Mutating a helical minibinder against the mercuric resistance operon regulatory protein

The target, the bacterial mercuric resistance operon regulatory protein: MQIKEAAERLGITERMLRHYEKSGLMEARRSENGYRSYSAADLRRAARIRDFIATGFSTREVRAMAACLSDEGSGPCEGGIPQLLKKLEHIDRLSADLEAKREAILDRLAVLEEALSVSADEKGGAGSGINAPVPGRGSGTPGRGRVDLEPHASGR

The starting binder, 82 residues long: GLSPEYRTPIDLFNLKLDDFENSPENISESTLDVFADLMERFRDVIYILEDEDEDDEEVDEYKELYKRGKELYNSYKRRRRQ

The two are predicted to dock like this:
Amino acid sequence: MQIKEAAERLGITERMLRHYEKSGLMEARRSENGYRSYSAADLRRAARIRDFIATGFSTREVRAMAACLSDEGSGPCEGGIPQLLKKLEHIDRLSADLEAKREAILDRLAVLEEALSVSADEKGGAGSGINAPVPGRGSGTPGRGRVDLEPHASGR
Amino acid sequence: GLSPEYRTPIDLFNLKLDDFENSPENISESTLDVFADLMERFRDVIYILEDEDEDDEEVDEYKELYKRGKELYNSYKRRRRQ
Repeated sequence: MQIKEAAERLGITERMLRHYEKSGLMEARRSENGYRSYSAADLRRAARIRDFIATGFSTREVRAMAACLSDEGSGPCEGGIPQLLKKLEHIDRLSADLEAKREAILDRLAVLEEALSVSADEKGGAGSGINAPVPGRGSGTPGRGRVDLEPHASGR
Repeated sequence: GLSPEYRTPIDLFNLKLDDFENSPENISESTLDVFADLMERFRDVIYILEDEDEDDEEVDEYKELYKRGKELYNSYKRRRRQ
């Protein structure tokens, strides 16, 4: 099959599939018409490469585990266990850091939401001023008539 | 935009580069090892994007970010070896 269909079946981009070839993880094959062609064995190998990269490996690291990419292995890929364990340790550390950042954001949101609730109760009115209408955002331009402490919001 | 397979390595690298630039005195061996992994993944993305797009100023910006991260990594490794 040609590169477009192969990439679609694998759920990756054509750029990624070409990168596997340039990195020496797959052979580059061409049909009689000069287009890249992929066998069923090529797709199985590319799927293994894709799965390793999805867990956080670089192409250099996957190359070091070349035995894990072969259909011809007769048993489990024992040589990959130390690399998988090291990668898991690094992923766990990164995950803990991201979770700490997420919790810090949630804490800040809770403080702001409580302050807004107190402000709304004190004013006793629907539509009090926290949500001033402001044009579509992505980023705010200071609003007319209201000072710009509001990001906000996009006009519609 | 970029698909998640390209965007995620870029975002994670930038996150850790910012952490290191803001708090260089608190860099540990374990966080440096995680950063090395992120550098390798980011470099793969740069290579992919470079092959497909000769005129992309965004790719040049990514190369400069990678260079900053590599210099910071190498600087920290030199201090540890003394």

The site had two parts. On one side, the target helix bearing His90, Arg93, Leu94, Asp97, Leu98 and Lys101 met the binder's first helix and the start of its second. The rest of that second helix ran past target Thr59 and Arg60 to a basic patch around target Arg15, His19 and Lys22. All structures and binding outcomes here were computed, not measured. Each round mutated the parent, meaning the best design up to that point.

With Asp33His, Asp37Gln, Asp44His and Glu52Tyr in round 1, the predicted complex seemed far more loosely bound. In the parent, binder Asp37 and Glu52 formed salt bridges with target Lys87 and Arg15, and binder Asp44 hydrogen-bonded to target Thr59. The variant could not be placed reliably, but removing four acids opposite a basic surface was a plausible cause.

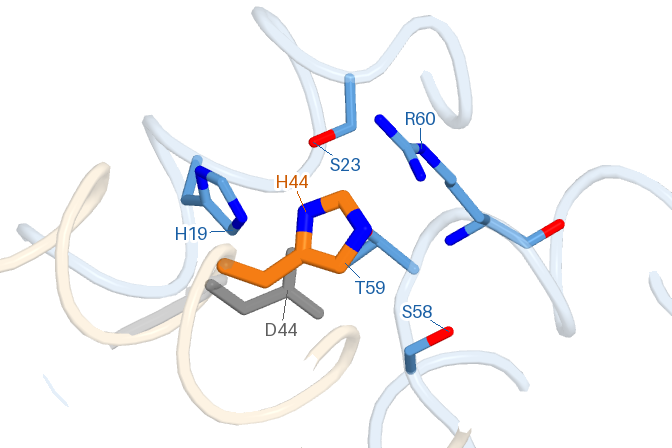
Asp44His on the parent's pose, with the old side chain gray, the new one orange, and target residues including His19, Thr59 and Arg60 blue. In every panel, a dashed line is a polar contact in that particular model; the discussion ignores those that don't recur across predictions.

On the round 2 prediction, Leu12Asp, Arg41His and Asp51Trp made binding much weaker. Binder Leu12 had rested against target Leu94 and Leu98, Asp51 had paired with target Lys22, and Arg41 had only grazed the target. No trustworthy pose emerged, perhaps because a charge now faced the leucines while the lysine had lost its partner.

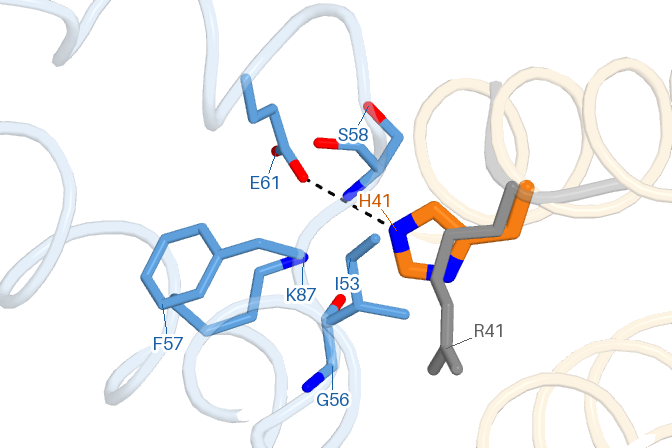
Arg41His beside target Ile53, Gly56, Phe57 and Ser58.

As for Asp37Ser and Arg41Gln in round 3, the binder was predicted to hold the target more tightly. Binder Asp37, midway along the second helix, had paired with target Lys87 at the price of sitting near target Glu61, whereas the neutral serine hydrogen-bonded to both. Binder Gln41 engaged the target loop that arginine had skimmed, bonding to the Gly56 backbone and lying against Ser58. Either change could have supplied the gain, and both were carried forward.

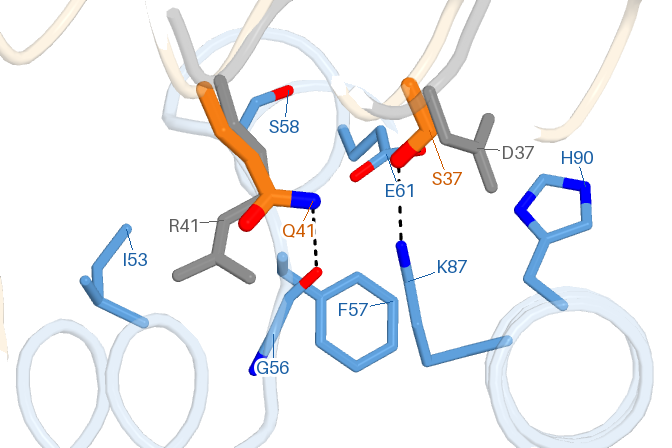
Asp37Ser and Arg41Gln with target Gly56, Ser58, Glu61 and Lys87.

Round 4 modelled Leu15Lys, Val34Phe, Asp44Lys and Ile48Val, which appeared to impair binding severely. Binder Val34 had nestled among target His90, Arg93 and Leu94, where a phenyl ring may not have fitted. Lysine at binder position 44 also could not accept hydrogen bonds from target His19 and Thr59 as aspartate could. Without a dependable pose, these remained guesses.

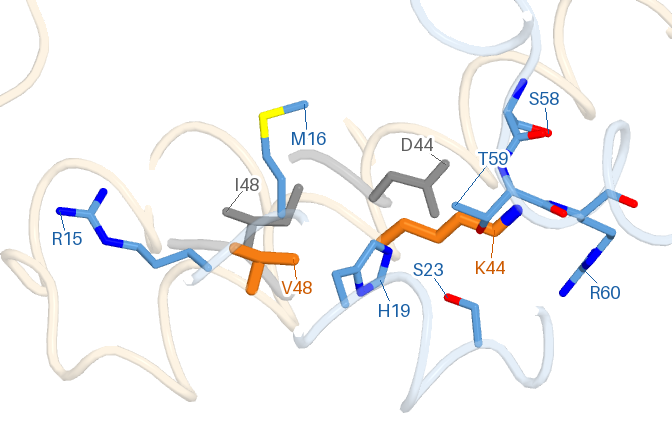
Asp44Lys and Ile48Val on the parent's pose, near target Arg15, His19 and Thr59.

Introducing Leu12Gln, Arg43Asp and Asp44Glu in round 5 gave a steep decline in predicted binding, with no convincing placement. Binder Leu12 and Arg43 had only marginal contacts in this parent, so suspicion fell on Asp44. Glutamate kept the charge, but its extra methylene could have spoiled the hydrogen bonds to target Thr59, though that mutation was not tested alone.

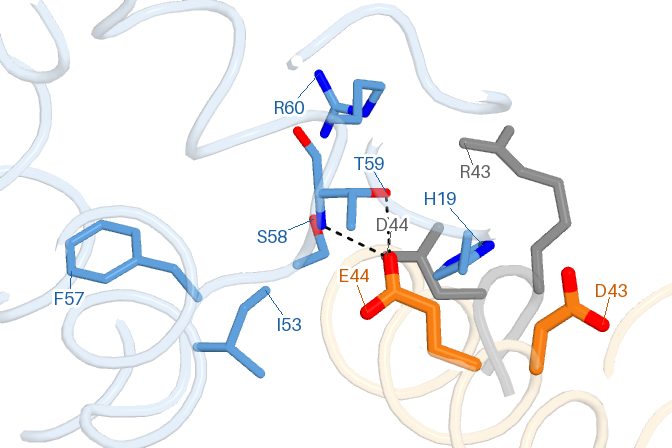
Asp44Glu and Arg43Asp near target His19, Thr59 and Arg60.

The computed outcome of Tyr47Asn and Leu65Arg in round 6 was essentially no change, and the parent stayed. Binder Tyr47 had leaned on target His19, which asparagine hardly reached, while position 65 on the third helix had no lasting contact either way. Elsewhere, binder Asp33 picked up target Lys86 and His90 as Asp51 let go of target Arg18, so gains and losses may have cancelled.

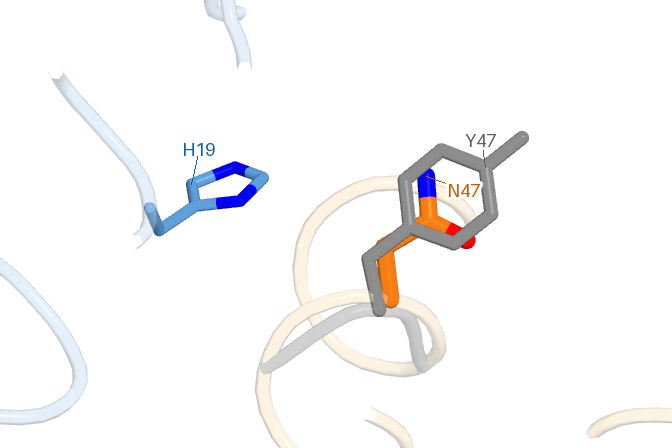
Tyr47Asn beside target His19.

With Val34Ala, Arg43Lys, Ile48Leu and Glu52Gln in round 7, the modelled complex seemed more loosely bound. Binder Ala34 kept valine's neighbours with less surface to bury, Leu48 added target Met16, and Lys43 made no steady contact. Binder Gln52 still touched target Arg15 but could not form the salt bridge, and the bridge from binder Asp51 to target Arg18 also went. Poorer pairing with the basic patch probably contributed.

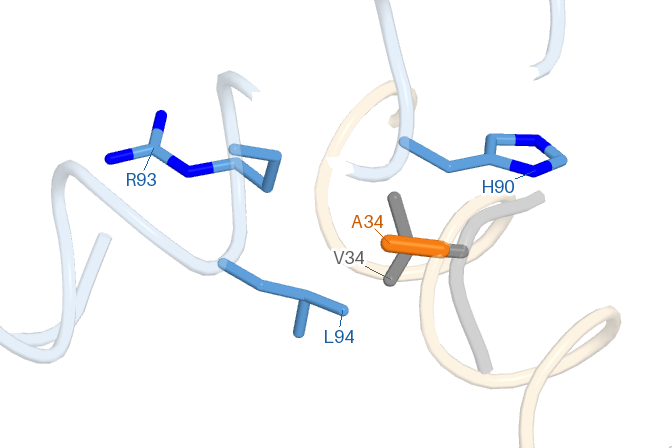
Val34Ala among target His90, Arg93 and Leu94.

On the round 8 prediction, Tyr6Glu, Thr31Asp, Asp33Ser and Asp51Glu made binding stronger. Binder position 6 traded packing against target Met16 for a salt bridge to target Arg15. Early in the second helix, two glancing contacts became specific: Asp31 paired with target Arg93, despite the nearby target Asp97, and Ser33 hydrogen-bonded to target His90. Binder Glu51 kept target Arg18 but lost Lys22. The new polar contacts apparently outweighed the losses, and all four mutations entered the parent.

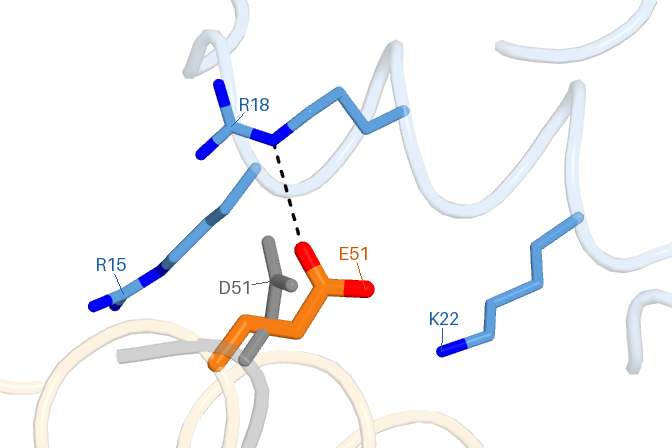
Asp51Glu with target Arg15, Arg18 and Lys22.

As for Ser37Gly, Gln41Glu, Ile48Gln and Glu51Asp in round 9, the binder was predicted to hold the target far more loosely, in a shifted pose. Glycine lost the serine's hydrogen bonds to target Glu61 and Lys87. Binder Glu41 lost the bond to the target Gly56 backbone, as might be expected when an amide donor gives way to a carboxylate. Binder Gln48 no longer reached target Met16, and Asp51 switched from target Arg18 to Lys22.

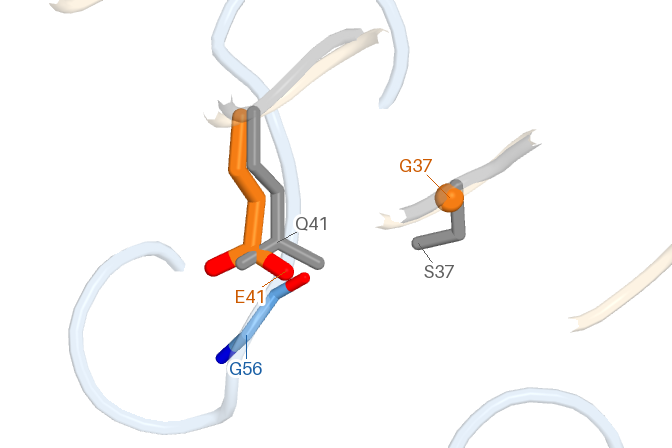
Gln41Glu and Ser37Gly near target Gly56, with the parent laid onto the variant's pose.

Round 10 modelled Glu6Phe, Ser33His, Leu38Phe and Arg43Ala, which appeared to impair binding badly and left no reliable pose. The set removed the acid that paired with target Arg15 and the serine that bonded to target His90, and put a bulky ring near target Leu94. Any relief from taking binder Arg43 away from target Arg60 evidently did not compensate.

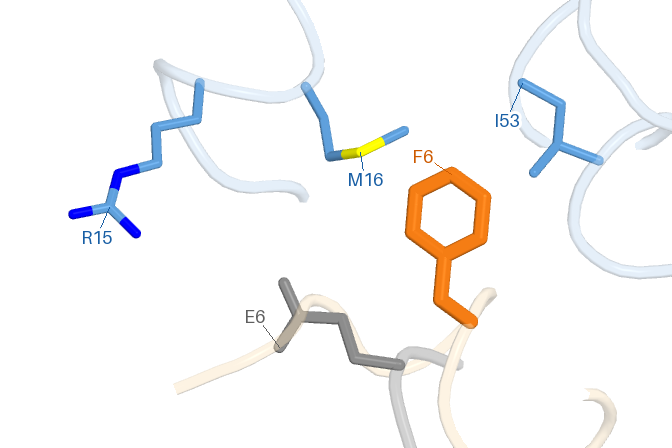
Glu6Phe near target Arg15, Met16 and Ile53.

Introducing Glu6Tyr, Ser33Asp, Gln41Arg and Glu51Asp in round 11 gave a decline in predicted binding. All four restored starting residues. Binder Asp51 still paired with target Arg18, but the other three gave up the salt bridge to target Arg15 and the hydrogen bonds to target His90 and Gly56, supporting the value of those contacts as a group.

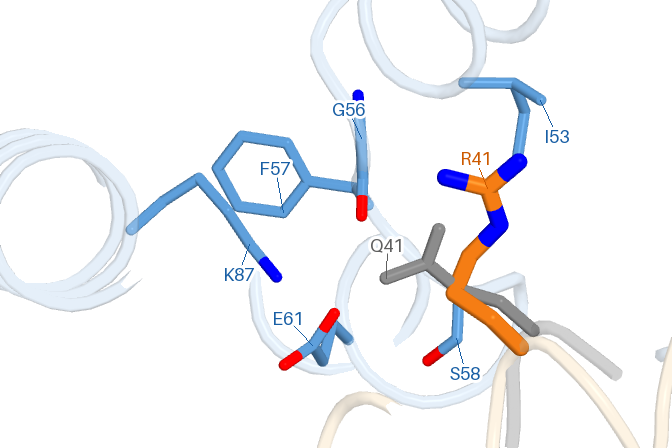
Gln41Arg beside target Gly56, Phe57 and Ser58.

The computed outcome of Glu5Gln, Asp19Lys, Ser28Asp and Leu65Arg in round 12 was an improvement, and this became the parent. Unlike the barely engaged glutamate, binder Gln5 bonded to the target Gly11 backbone and lay against target Met16. Binder Lys19 turned a repulsion with target Asp97 into a salt bridge, albeit close to target Arg93, while binder Asp18 took over the pairing with target Lys101. In the binder's loop, Asp28 formed a bridge to target Arg93, and Arg65 again stayed off the interface. Better charge matching along this target helix was a likely part of the gain.

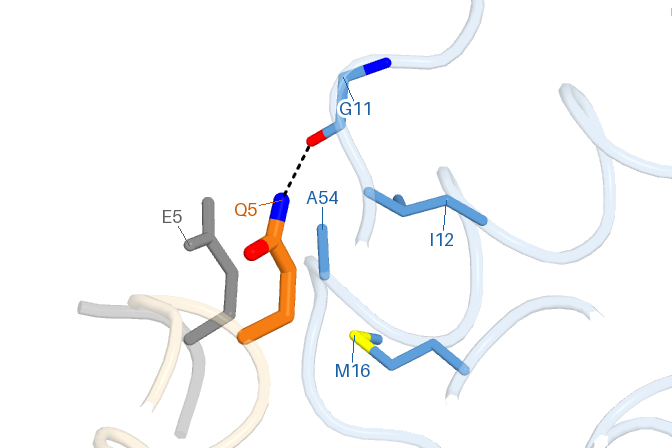
Glu5Gln with target Gly11, Ile12, Met16 and Ala54.

With Pro4Ala, Leu15Tyr and Arg80Leu in round 13, the predicted complex seemed more loosely bound. Only binder position 15 touched the target, and tyrosine added target Asp97 to leucine's contacts with Leu98 and Lys101. However, binder Gln5, Leu12 and Asp18 lost their holds on target Gly11, Leu94 and Lys101, respectively. The larger ring, or the loss of proline, may have nudged the first helix.

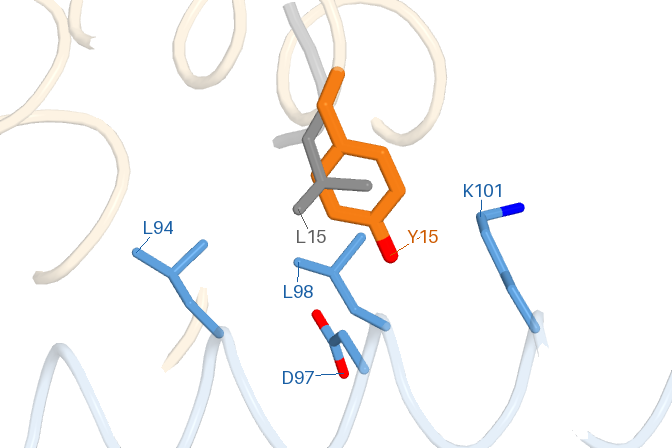
Leu15Tyr against target Leu94, Asp97, Leu98 and Lys101.

On the round 14 prediction, Leu2Met, Val34Ala, Asp44Tyr and Glu52Asp made binding much weaker, and the binder found no credible position. A large aromatic had replaced the small acid bonded to target His19 and Thr59. Trimming binder Val34 against the target helix and shortening Glu52, which had paired with target Arg18, could have added to the damage.

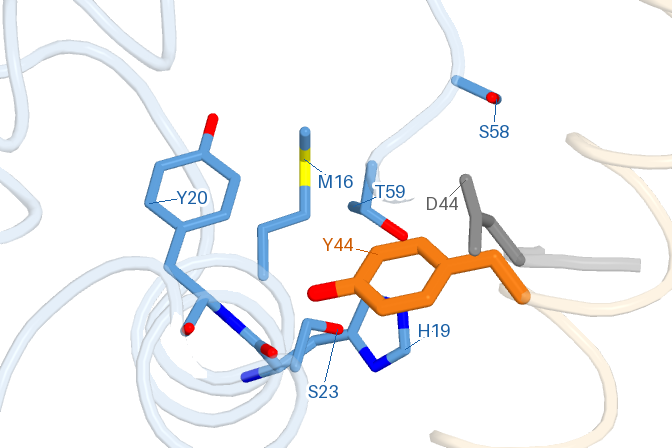
Asp44Tyr on the parent's pose, near target His19, Tyr20 and Thr59.

As for Leu49Phe, Glu51Asp and Glu52Asp in round 15, the binder was predicted to hold the target more loosely. The local contacts did not explain this: binder Phe49 packed against target Arg15, Asp51 bridged to target Arg18 as well as Lys22, and Asp52 paired with target Arg15 in place of Arg18. The cost may have lain in the first helix, where binder Gln5 and Glu6 lost hydrogen bonds to target Gly11 and Thr13.

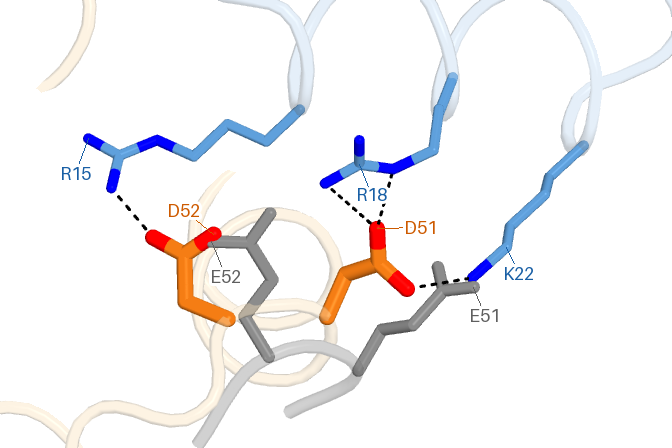
Glu52Asp and Glu51Asp with target Arg15, Arg18 and Lys22.

Round 16 modelled Gly1Glu, Leu15Glu and Asp44His, which appeared to impair binding greatly and left the pose uncertain. The backbone of binder Gly1 had bonded to target Arg15, and Leu15 had covered target Leu98 and Lys101. Putting a charge on that packing surface and once more replacing binder Asp44 were both plausible causes.

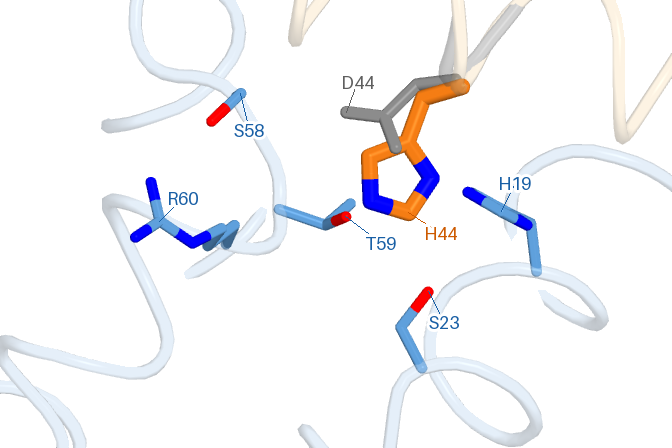
Asp44His on the parent's pose, near target His19, Ser58 and Thr59.

Introducing Arg7Gln, Ser30Leu and Arg80Leu in round 17 gave an improvement in predicted binding, and all three were kept. Binder Ser30 had touched target Arg93, whereas leucine spanned target Glu89 and Arg93, presumably using their aliphatic stems as a nonpolar surface. Binder Lys19 also settled against target Asp97. Neither replaced arginine had a steady contact, but shedding positive charge may have helped opposite so basic a site.

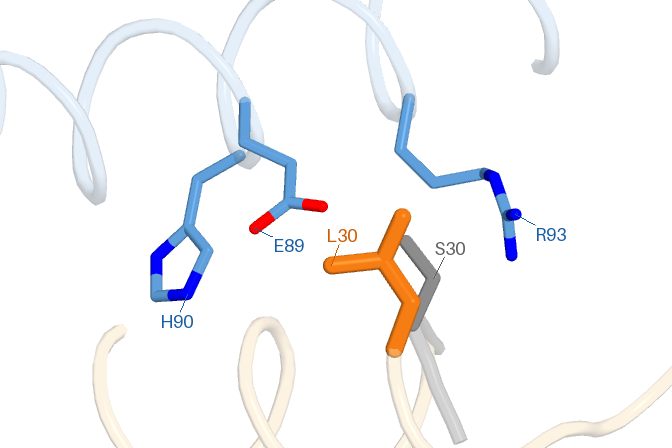
Ser30Leu beside target Glu89, His90 and Arg93.

The computed outcome of Phe42Tyr and Tyr47Asn in round 18 was no real change, so the parent stood. Binder position 42 stayed out of the interface, and Asn47 again gave up most of the contact with target His19. Taken with round 6, this suggested that the Tyr47 ring contributed little.

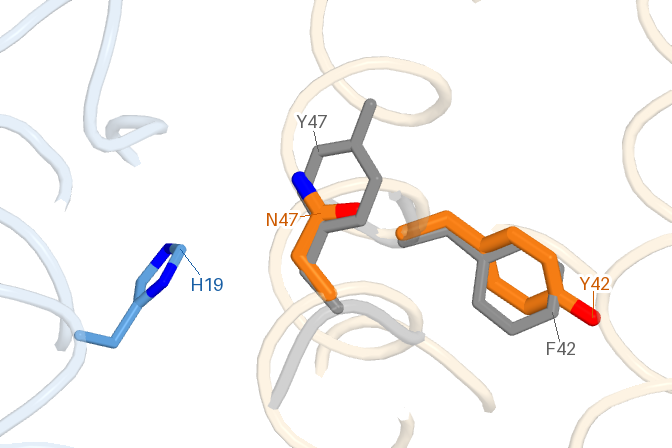
Tyr47Asn and Phe42Tyr with target His19.

With Gln5Val, Leu30Glu, Val34His and Leu38Trp in round 19, the modelled complex seemed far more loosely bound. Binder Val5 lost the bond to target Gly11, and Glu30 gained a bridge to target Arg93 but sat near the like-charged target Glu89. Binder His34 lost target Leu94, which Trp38 still touched. The pose shifted and packing against target His19, Arg60 and Lys101 thinned, as though the larger residues had levered the binder aside.

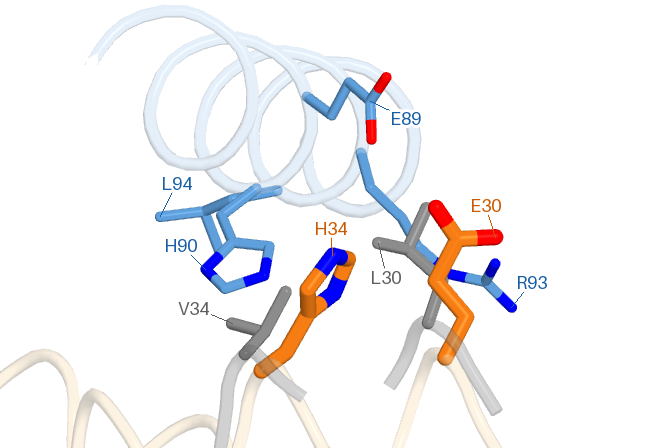
Val34His and Leu30Glu with target Glu89, His90, Arg93 and Leu94.

The best design was the one from round 17, which combined the mutations of rounds 3, 8, 12 and 17. It had a confidently modelled interface and was predicted to bind far better than the starting binder.

Its sequence: GLSPQEQTPIDLFNLKLDKFENSPENIDELDLSVFASLMEQFRDVIYILEEEDEDDEEVDEYKERYKRGKELYNSYKRRLRQ

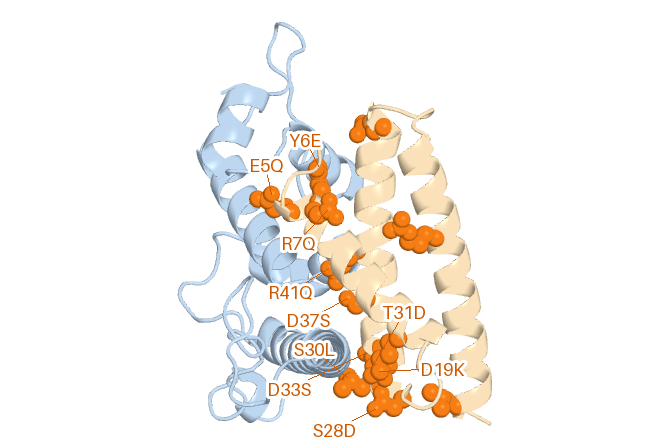
The whole final complex, with the target pale blue, the binder pale orange, and side chains that differ from the start as orange spheres.

At the centre of the interface, the predictions favored well-fitted hydrogen-bonding residues on the binder's second helix: Ser33 for target His90, Ser37 between target Glu61 and Lys87, Gln41 for the target Gly56 backbone, and Asp44 for target His19 and Thr59. Every variant lacking Asp44 lost its reliable pose, even with glutamate there, although each also carried other mutations.

Around that centre they favored binder acids opposite the target's bases: Glu6, Glu51 and Glu52 at the patch of Arg15, Arg18 and Lys22, Asp28 and Asp31 at Arg93, Glu40 at Arg60, and Asp18 at Lys101. Binder Lys19 answered target Asp97, and binder Gln5 reached the target Gly11 backbone. For packing they favored medium-sized aliphatic residues, with binder Leu12, Leu15, Leu30, Val34 and Leu38 along the target helix around Leu94, and Ile48 against target Arg15, Met16 and His19. Binder Tyr47 seemed replaceable. As far as grouped mutations could show, the things to avoid were bulky rings at binder positions 15, 34 and 38, charges at 12 and 15, stripping acids from opposite the basic patch, and disturbing the central hydrogen bonds.